The target is the Peptidase M23 domain-containing protein from Ancylostoma ceylanicum.

Target sequence: MLLLTNALFALVTTAHGLGCMVKVCSGNEKNDLRRCPDVDGSCGNYHSERSNGEIVDGVDIRCPANAPVYAPIEGEMYFWRPFGGANDKACADHGARIEGSGQWQGYAVHISSVKLDFYGGKVTAGEEIGKAVDRNCFEEGAQKDVEPHIEMKLYKEGKLIDPTYHLQNCMCTGQICESNSKNKLLGEPFKSDK

Starting nanobody, numbered sequentially along its chain: QVQLQESGGGSVQAGGSLRLSCVASGSLSSIGTVDWYRQAPGKQRELVAGINSDDNTVYGDFVKGRFTISRDNAKNTVYLQMDSLKPEDTAVYYCAAIPESEWETGPPYWGHGTQVTVSS

The predicted pose of the binder on its target:
Amino acid sequence: MLLLTNALFALVTTAHGLGCMVKVCSGNEKNDLRRCPDVDGSCGNYHSERSNGEIVDGVDIRCPANAPVYAPIEGEMYFWRPFGGANDKACADHGARIEGSGQWQGYAVHISSVKLDFYGGKVTAGEEIGKAVDRNCFEEGAQKDVEPHIEMKLYKEGKLIDPTYHLQNCMCTGQICESNSKNKLLGEPFKSDK
Amino acid sequence: QVQLQESGGGSVQAGGSLRLSCVASGSLSSIGTVDWYRQAPGKQRELVAGINSDDNTVYGDFVKGRFTISRDNAKNTVYLQMDSLKPEDTAVYYCAAIPESEWETGPPYWGHGTQVTVSS
């Protein structure tokens, strides 16, 4: 967004630049996370604590049930069960794993709570892969009323990393910030991984 | 390394039955989840059935009670019993396995597929 007069067009084309994920859920252009704090006191950001004390290994992206879900990166997609086939969670035990290609070589994404339209094959970033399911369908108490969302984990070389930079901060991945300034004030513009 | 081998495919008339087998070789003593998929020419891959290490099962909507997945851990084998077959079930059927341990971040192991042809 650090732009000359034509930056709005450039931002549309560069919103999918190096290190940037596209929108993942229809109606959520900025990949906003679910509300924080939520009705159960929890948040959906990376390494936040759930109401049961568990630390989150990914992020919870706002996404109503039945909303279209899009591939955040290009790669090879596989069906994946976020709950390993547990009977009591069957209503939400649908997801995808995408092994990244191109700029995403060495990365993998897990997306929980999406009923796939197809169960594998090559995907391009932004391709519709399915519809969100009700992630809370098996929850009880306050957790049932947590804002509808899908869950995402990001791996680089098999190691879990924080996806937030790639989801929300891609304007300063260097593509825009470097093109508009020779000042390395943004000398660490790529905090997408370590 | 894990290898999977499907067998039991073939030709059958509509209304008939086939039993597919997926045999794992190598170190699949801790087989986690095994799925059966199918793919016909020009179509996208569909989930037929899946079974996890606790014998919990899932079926594709099109199955409508006609197929049954099961596993025999002593034989490292997962079976797909297919009854009341229809011409629409004609496809190559693949098994795929994801061991539960450190394989959660890698791609599944795939078999080579077995052809099922259902004539009307």
């Amino acid at each position: 967004m650090l732009l000359l007069t034509n930056a709005l067009f450039a931002l549309v084309t560069t919103a999918h630049g190096l290190g940037c994920m596209v929108k993942v859920c229809s109606g959520n252009e900025k990949n906003d996370l679910r509300r924080c704090p939520d009705v159960d006191g929890s948040c959906g950001n990376y390494h936040s604590e759930r109401s049961n004390g568990e630390i989150v290994d990914g992020v919870d992206i706002r996404c109503p049930a039945n909303a279209p879900v899009y591939a955040p990166i290009e790669g090879e997609m596989y069906f994946w069960r976020p709950f390993g086939g547990a009977n009591d969670k069957a209503c939400a035990d649908h997801g995808a794993r995408i092994e990244g290609s191109g700029q995403w070589q060495g990365y993998a994404v897990h997306i929980s709570s999406v009923k796939l339209d197809f169960y594998g094959g090559k995907v391009t970033a932004g391709e519709e892969i399915g519809k969100a399911v009700d992630r809370n369908c098996f929850e009880e108490g306050a957790q049932k009323d947590v804002e509808p969302h899908i869950e995402m984990k990001l791996y680089k070389e098999g190691k879990l990393i924080d996806p937030t930079y790639h989801l929300q901060n891609c304007m300063c991945t260097g593509q825009i910030c470097e093109s508009n300034s020779k000042n390395k004030l943004l000398g660490e513009p790529f905090k997408s991984d370590k | 390394q894990v290898q999977l081998q499907e067998s039991g495919g073939g030709s059958v008339q509509a209304g008939g039955s086939l039993r597919l087998s997926c045999v794992a070789s190598g170190s699949l003593s801790s087989i986690g989840t095994v799925d059966w998929y199918r793919q016909a020419p020009g179509k996208q891959r569909e989930l037929v059935a899946g079974i996890n290490s606790d014998d919990n099962t899932v079926y594709g909507d099109f199955v409508k009670g006609r197929f049954t997945i099961s596993r025999d851990n002593a034989k490292n084998t997962v079976y797909l019993q297919m009854d009341s077959l229809k011409p629409e079930d004609t496809a190559v059927y693949y098994c795929a396995a994801i061991p539960e341990s450190e394989w959660e971040t890698g791609p599944p192991y795939w078999g080579h597929g077995t052809q099922v042809t259902v004539s009307s």

The structures and binding outcomes here are all predictions, with no experimental measurements behind them.

## Step 1: positions 56, 104 and 105

The binder replacements were N to F at position 56, E to Y at position 104 and T to V at position 105. In CDR2, N56 had hydrogen-bonded to target G85 and N87. In CDR3, both old residues had bonded through their backbones to target R97, and E104 also to target H110.

One would expect this variant to bind far more weakly than the starting design, which remained the reference, meaning the best design so far. It could not be placed reliably on the target, so no contacts explained the loss.

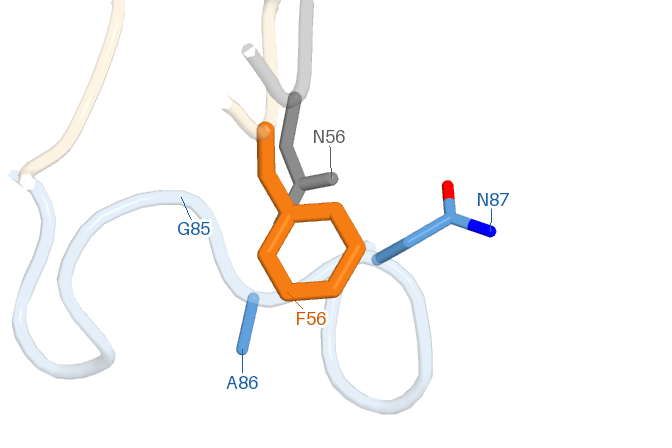
N to F at position 56 near target G85, A86 and N87, with the old side chain gray, the new one orange and target residues blue. In every panel, a dashed line is a polar contact in that particular model; some don't hold up in repeat predictions, and the text doesn't count them.

## Step 2: positions 52 and 56

This step combined N to S at position 52 with N to S at position 56. Between them, these CDR2 asparagines had hydrogen-bonded to the target loop at G84, G85 and N87.

In this binder, the pair sharply reduced predicted binding. No dependable complex emerged, though serine may have been too short to reach the loop.

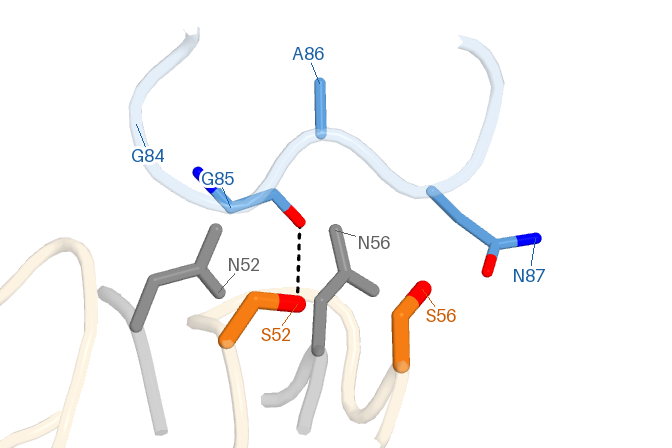
N to S at positions 52 and 56, beside target G84 through N87.

## Step 3: positions 52, 56 and 105

Next came N to S at position 52, N to F at position 56 and T to D at position 105. The asparagines had held that same target loop, while T105 had bonded through its backbone to target R97.

Once evaluated, this binder was predicted to bind much more weakly than the reference. Its placement was uncertain. Losing both amides was a plausible cause, but no replacement was isolated.

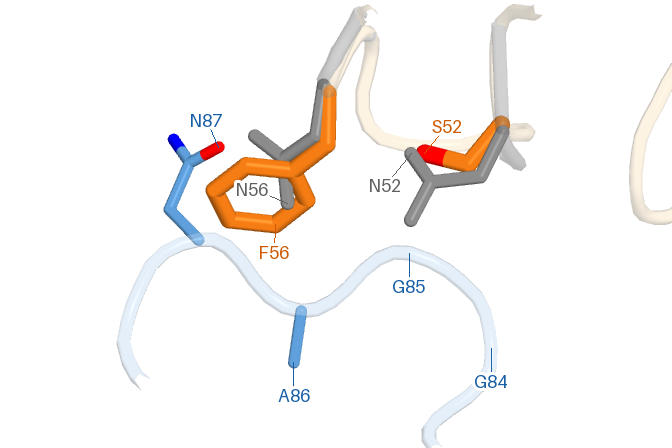
N to S at position 52 and N to F at position 56, overlaid on the earlier pose near target G84 through N87.

## Step 4: position 108

The sole replacement was P to M at position 108, where the CDR3 proline had rested against target Y78.

The variant would be expected to bind far more weakly than the reference. No trustworthy binding geometry was found, so it is only a guess that a long, nonpolar side chain suited this spot poorly.

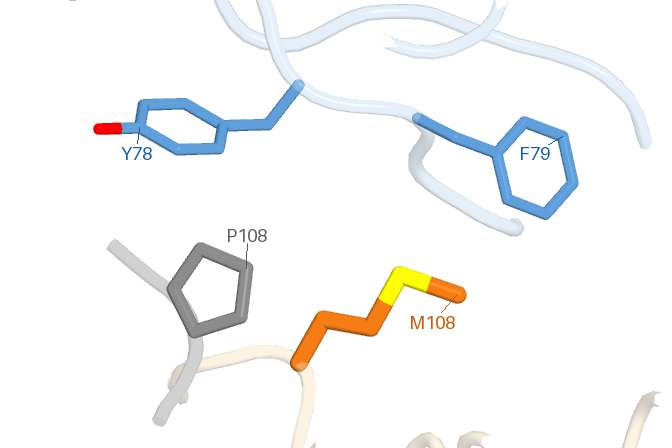
P to M at position 108, with target Y78 and F79.

## Step 5: positions 33 and 107

This step paired T to I at position 33 with P to R at position 107. T33 in CDR1 had only grazed target R81, and P107 in CDR3 had leaned on target Y78.

Together they boosted predicted binding, and the variant became the reference. Binder I33 packed against target R81 and G84, while R107 formed a salt bridge with target E99. The added nonpolar surface, the charge pair or both could have helped.

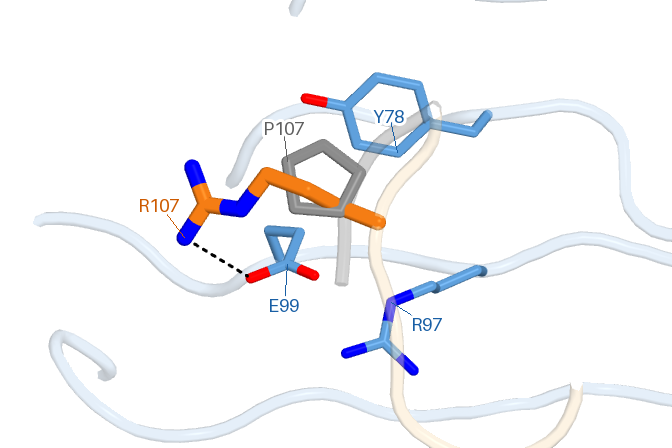
P to R at position 107, with target Y78, R97 and E99.

## Step 6: position 103

The replacement was W to F at position 103 in CDR3, where tryptophan had lain against target W80, R81 and G84.

This binder was computed to bind about as strongly as the reference, which stayed unchanged. Phenylalanine still touched target W80 and G84, suggesting that the larger ring was dispensable.

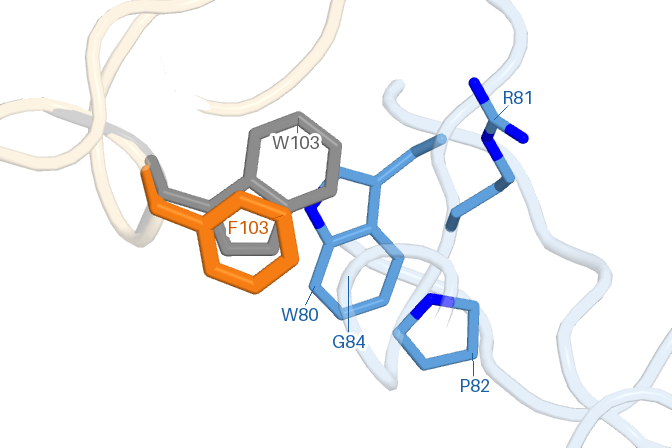
W to F at position 103, with target W80, R81, P82 and G84.

## Step 7: positions 50 and 103

Here G to E at position 50 accompanied W to Y at position 103. G50 in CDR2 had brushed target R81, which W103 had contacted along with target W80 and G84.

One would expect much weaker binding than with the reference. No reliable complex showed why. Glutamate may have crowded the space left by glycine, or the tyrosine hydroxyl may have fitted poorly.

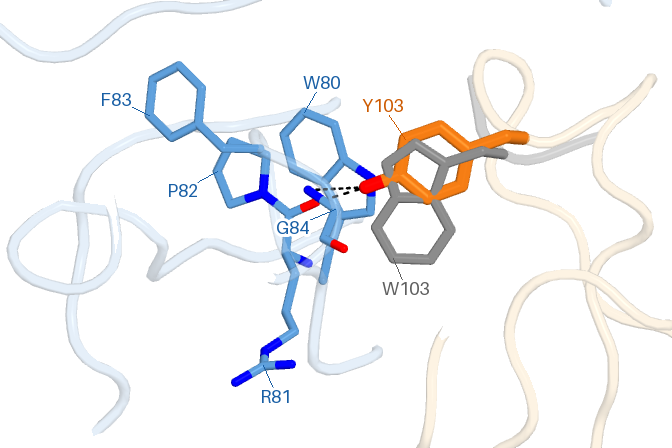
W to Y at position 103, beside target W80 through G84.

## Step 8: positions 33, 35 and 106

The replacements were I to E at position 33, D to T at position 35 and G to R at position 106. In CDR1, I33 had packed against target R81 and G84, and D35 had formed a salt bridge with that arginine. G106 in CDR3 had skimmed target R97.

The combination reduced predicted binding and was dropped. Binder E33 took over the salt bridge, T35 made no lasting contact, and R106 hardly engaged target R97. CDR2 contacts shifted, and binder E104 lost a salt bridge to target K153. Relocating the negative charge apparently did not make up for these changes.

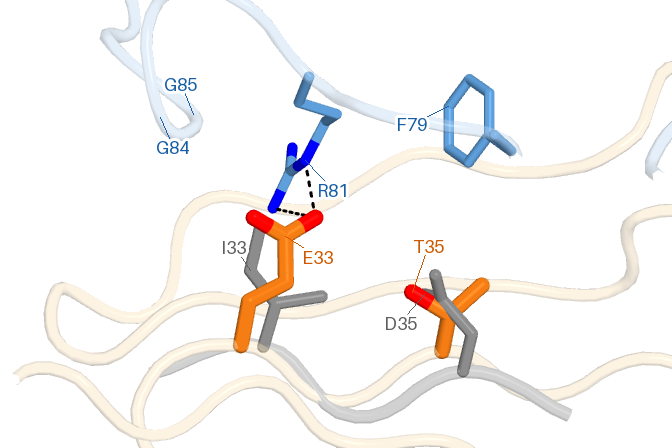
I to E at position 33 and D to T at position 35, with target F79, R81, G84 and G85.

## Step 9: position 52

This step tried N to Y at position 52, whose asparagine had hydrogen-bonded to the backbone of target G84 and G85.

On evaluation, this binder was predicted to bind more weakly than the reference. Tyrosine hydrogen-bonded to target R81 and lay against it and G85, but binder N56 lost its bond to target G85. The new contacts probably did not repay the lost backbone bonds.

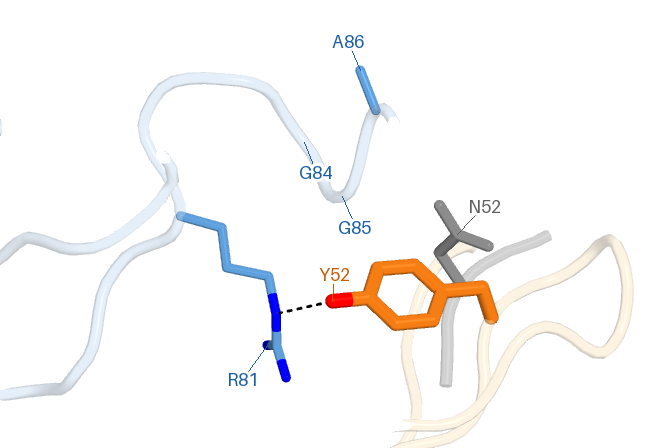
N to Y at position 52, with target R81, G84, G85 and A86.

## Step 10: position 99

The replacement was P to L at position 99, a CDR3 site without persistent target contact.

One would expect this variant to bind more tightly than the reference, and it was carried forward. Leucine made no lasting contact either, but binder D61 gained a salt bridge to target K115, and binder E104 a hydrogen bond to target Y155. Removing proline's backbone constraint may have let the loop settle differently.

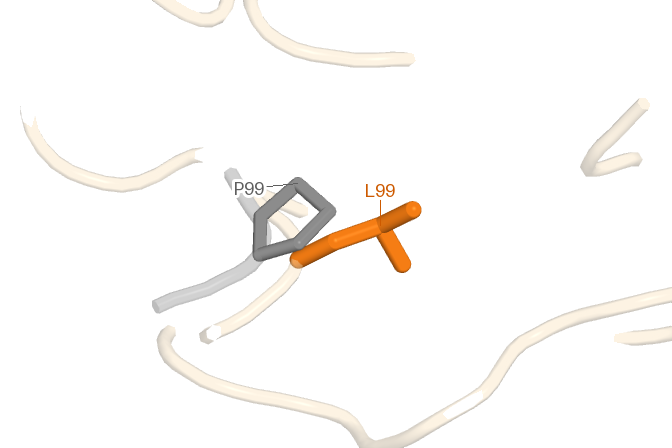
P to L at position 99, with no target residue near enough to draw.

## Step 11: positions 52, 103 and 105

This step combined N to H at position 52, W to K at position 103 and T to Y at position 105. N52 had bonded to target G84 and G85, W103 had covered target W80, R81, P82 and G84, and T105 had touched target Y155.

In this binder, the trio greatly reduced modelled binding. H52 bonded only to target G84, K103 had no stable partner, and Y105 merely grazed target W80. Lost packing across several sites was the likely cost.

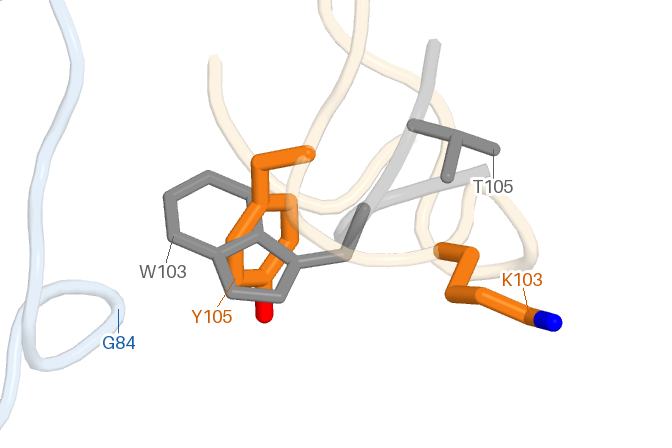
W to K at position 103 and T to Y at position 105 near target G84, with the old binder overlaid on the new pose.

## Step 12: position 103

Next was W to L at position 103, again changing the ring that lay over target W80, R81, P82 and G84.

This binder was computed to bind more strongly than the reference and took its place. The backbones of binder L103 and E104 bonded to target W80, and that of T105 to target H110, although contacts with target Y155 disappeared. A smaller, nonaromatic side chain may have let the CDR3 backbone approach more closely.

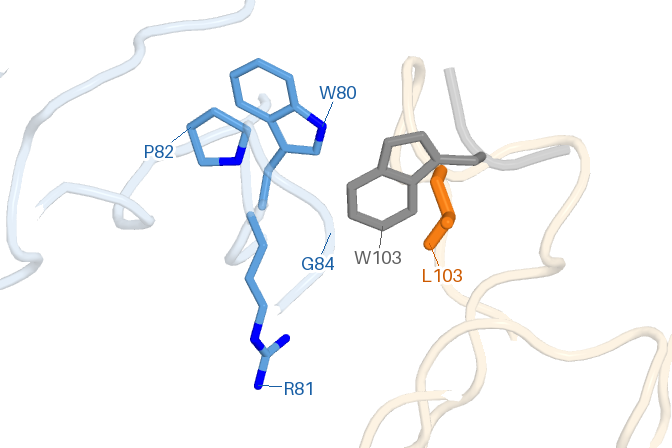
W to L at position 103, with target W80, R81, P82 and G84.

## Step 13: positions 52, 55 and 108

The replacements were N to Y at position 52, D to G at position 55 and P to Q at position 108. N52 had bonded to target G84 and G85, D55 in CDR2 had lacked a steady partner, and P108 had rested on target Y78.

The variant would be expected to bind more tightly, and it became the reference. Y52 again engaged target R81 and G85, while binder I33 and N56 lost contacts with that loop. Q108 stayed against target Y78 and added a hydrogen bond to target R97, for which methionine would be poorly suited. Since Y52 alone had been unfavorable earlier, the gain may have come from glutamine, flexibility at the noncontacting G55 or the altered CDR3 background.

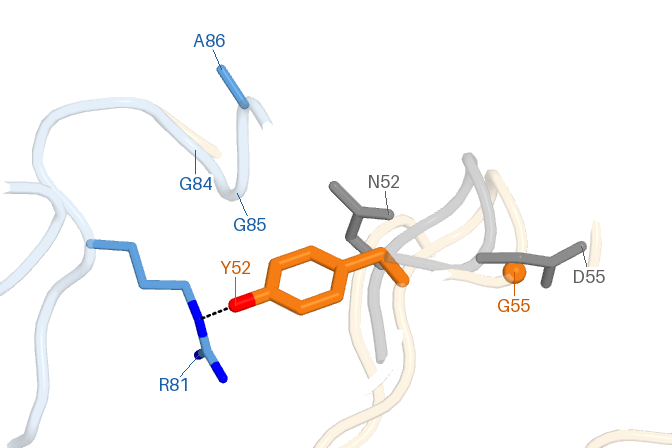
N to Y at position 52 and D to G at position 55, with target R81, G84, G85 and A86.

## Step 14: positions 58, 103 and 106

This step joined V to I at position 58, L to Y at position 103 and G to S at position 106. V58 in CDR2 had brushed target R81, L103 had lightly touched target W80, R81 and G84, and the G106 backbone had bonded to target R97.

These replacements cut predicted binding severely, leaving no credible placement. Extra bulk in CDR3 might have disturbed its backbone bonds, but no contacts confirmed that.

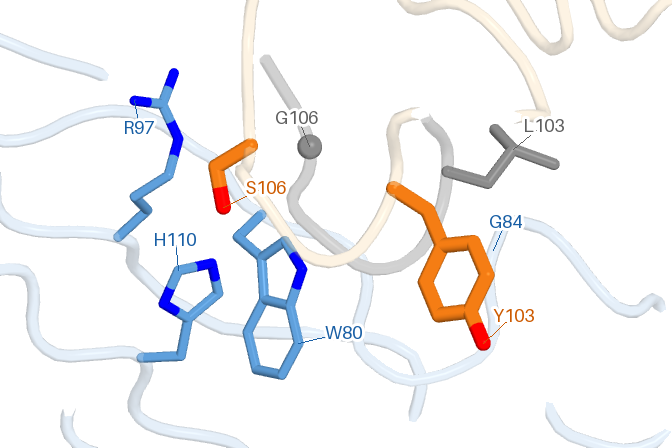
L to Y at position 103 and G to S at position 106, overlaid on the earlier pose with target W80, G84, R97 and H110.

## Step 15: positions 35, 52 and 104

The replacements were D to Y at position 35, Y to L at position 52 and E to S at position 104. D35 and Y52 had both held target R81. E104 had paired with target K153 and bonded through its backbone to target W80, while sitting near the like-charged target D57.

When evaluated, this binder was predicted to bind far more weakly than the reference. Its position on the target was unresolved, though removing the salt-bridging acids was a plausible cause.

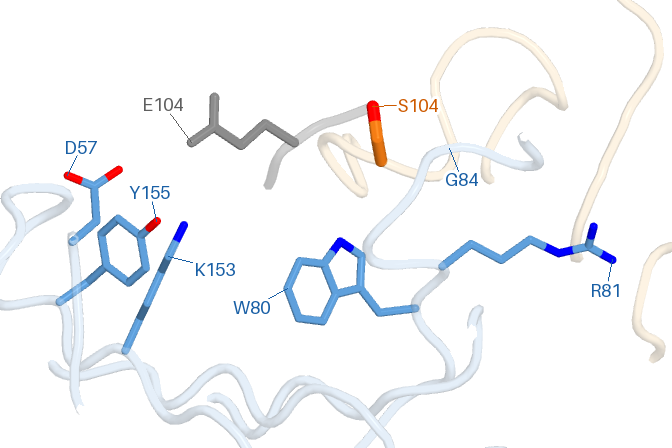
E to S at position 104, with target D57, W80, R81, K153 and Y155.

## What the predictions favor

The best design came from step 13 and was predicted to bind far better than the start. It carried I33, Y52, G55, L99, L103, R107 and Q108.

Final sequence: QVQLQESGGGSVQAGGSLRLSCVASGSLSSIGIVDWYRQAPGKQRELVAGIYSDGNTVYGDFVKGRFTISRDNAKNTVYLQMDSLKPEDTAVYYCAAILESELETGRQYWGHGTQVTVSS

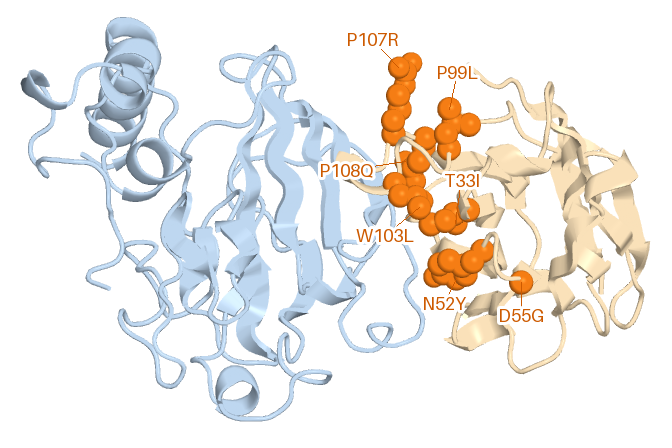
The whole final complex, with the target pale blue, the binder pale orange and side chains differing from the start as orange spheres.

The predictions favor surrounding target R81 with an acid at binder position 35 and nonpolar packing at 33. Tyrosine at 52 fitted there too, but was favored only alongside other replacements. Binder framework residues Y37, Q44, R45 and L47 covered the target's aromatic F79, F118 and Y119, and were never varied.

In CDR3, the models favor a backbone that can reach target W80, R97 and H110, with leucines at binder positions 99 and 103. The best design also placed an acid at 104 facing target K153 and an amide at 108 between target Y78 and R97. The predictions argue against methionine at binder position 108, and against the tested combinations that removed D35 or E104, replaced N56, or put tyrosine or lysine at 103, although none of those grouped replacements could be blamed individually.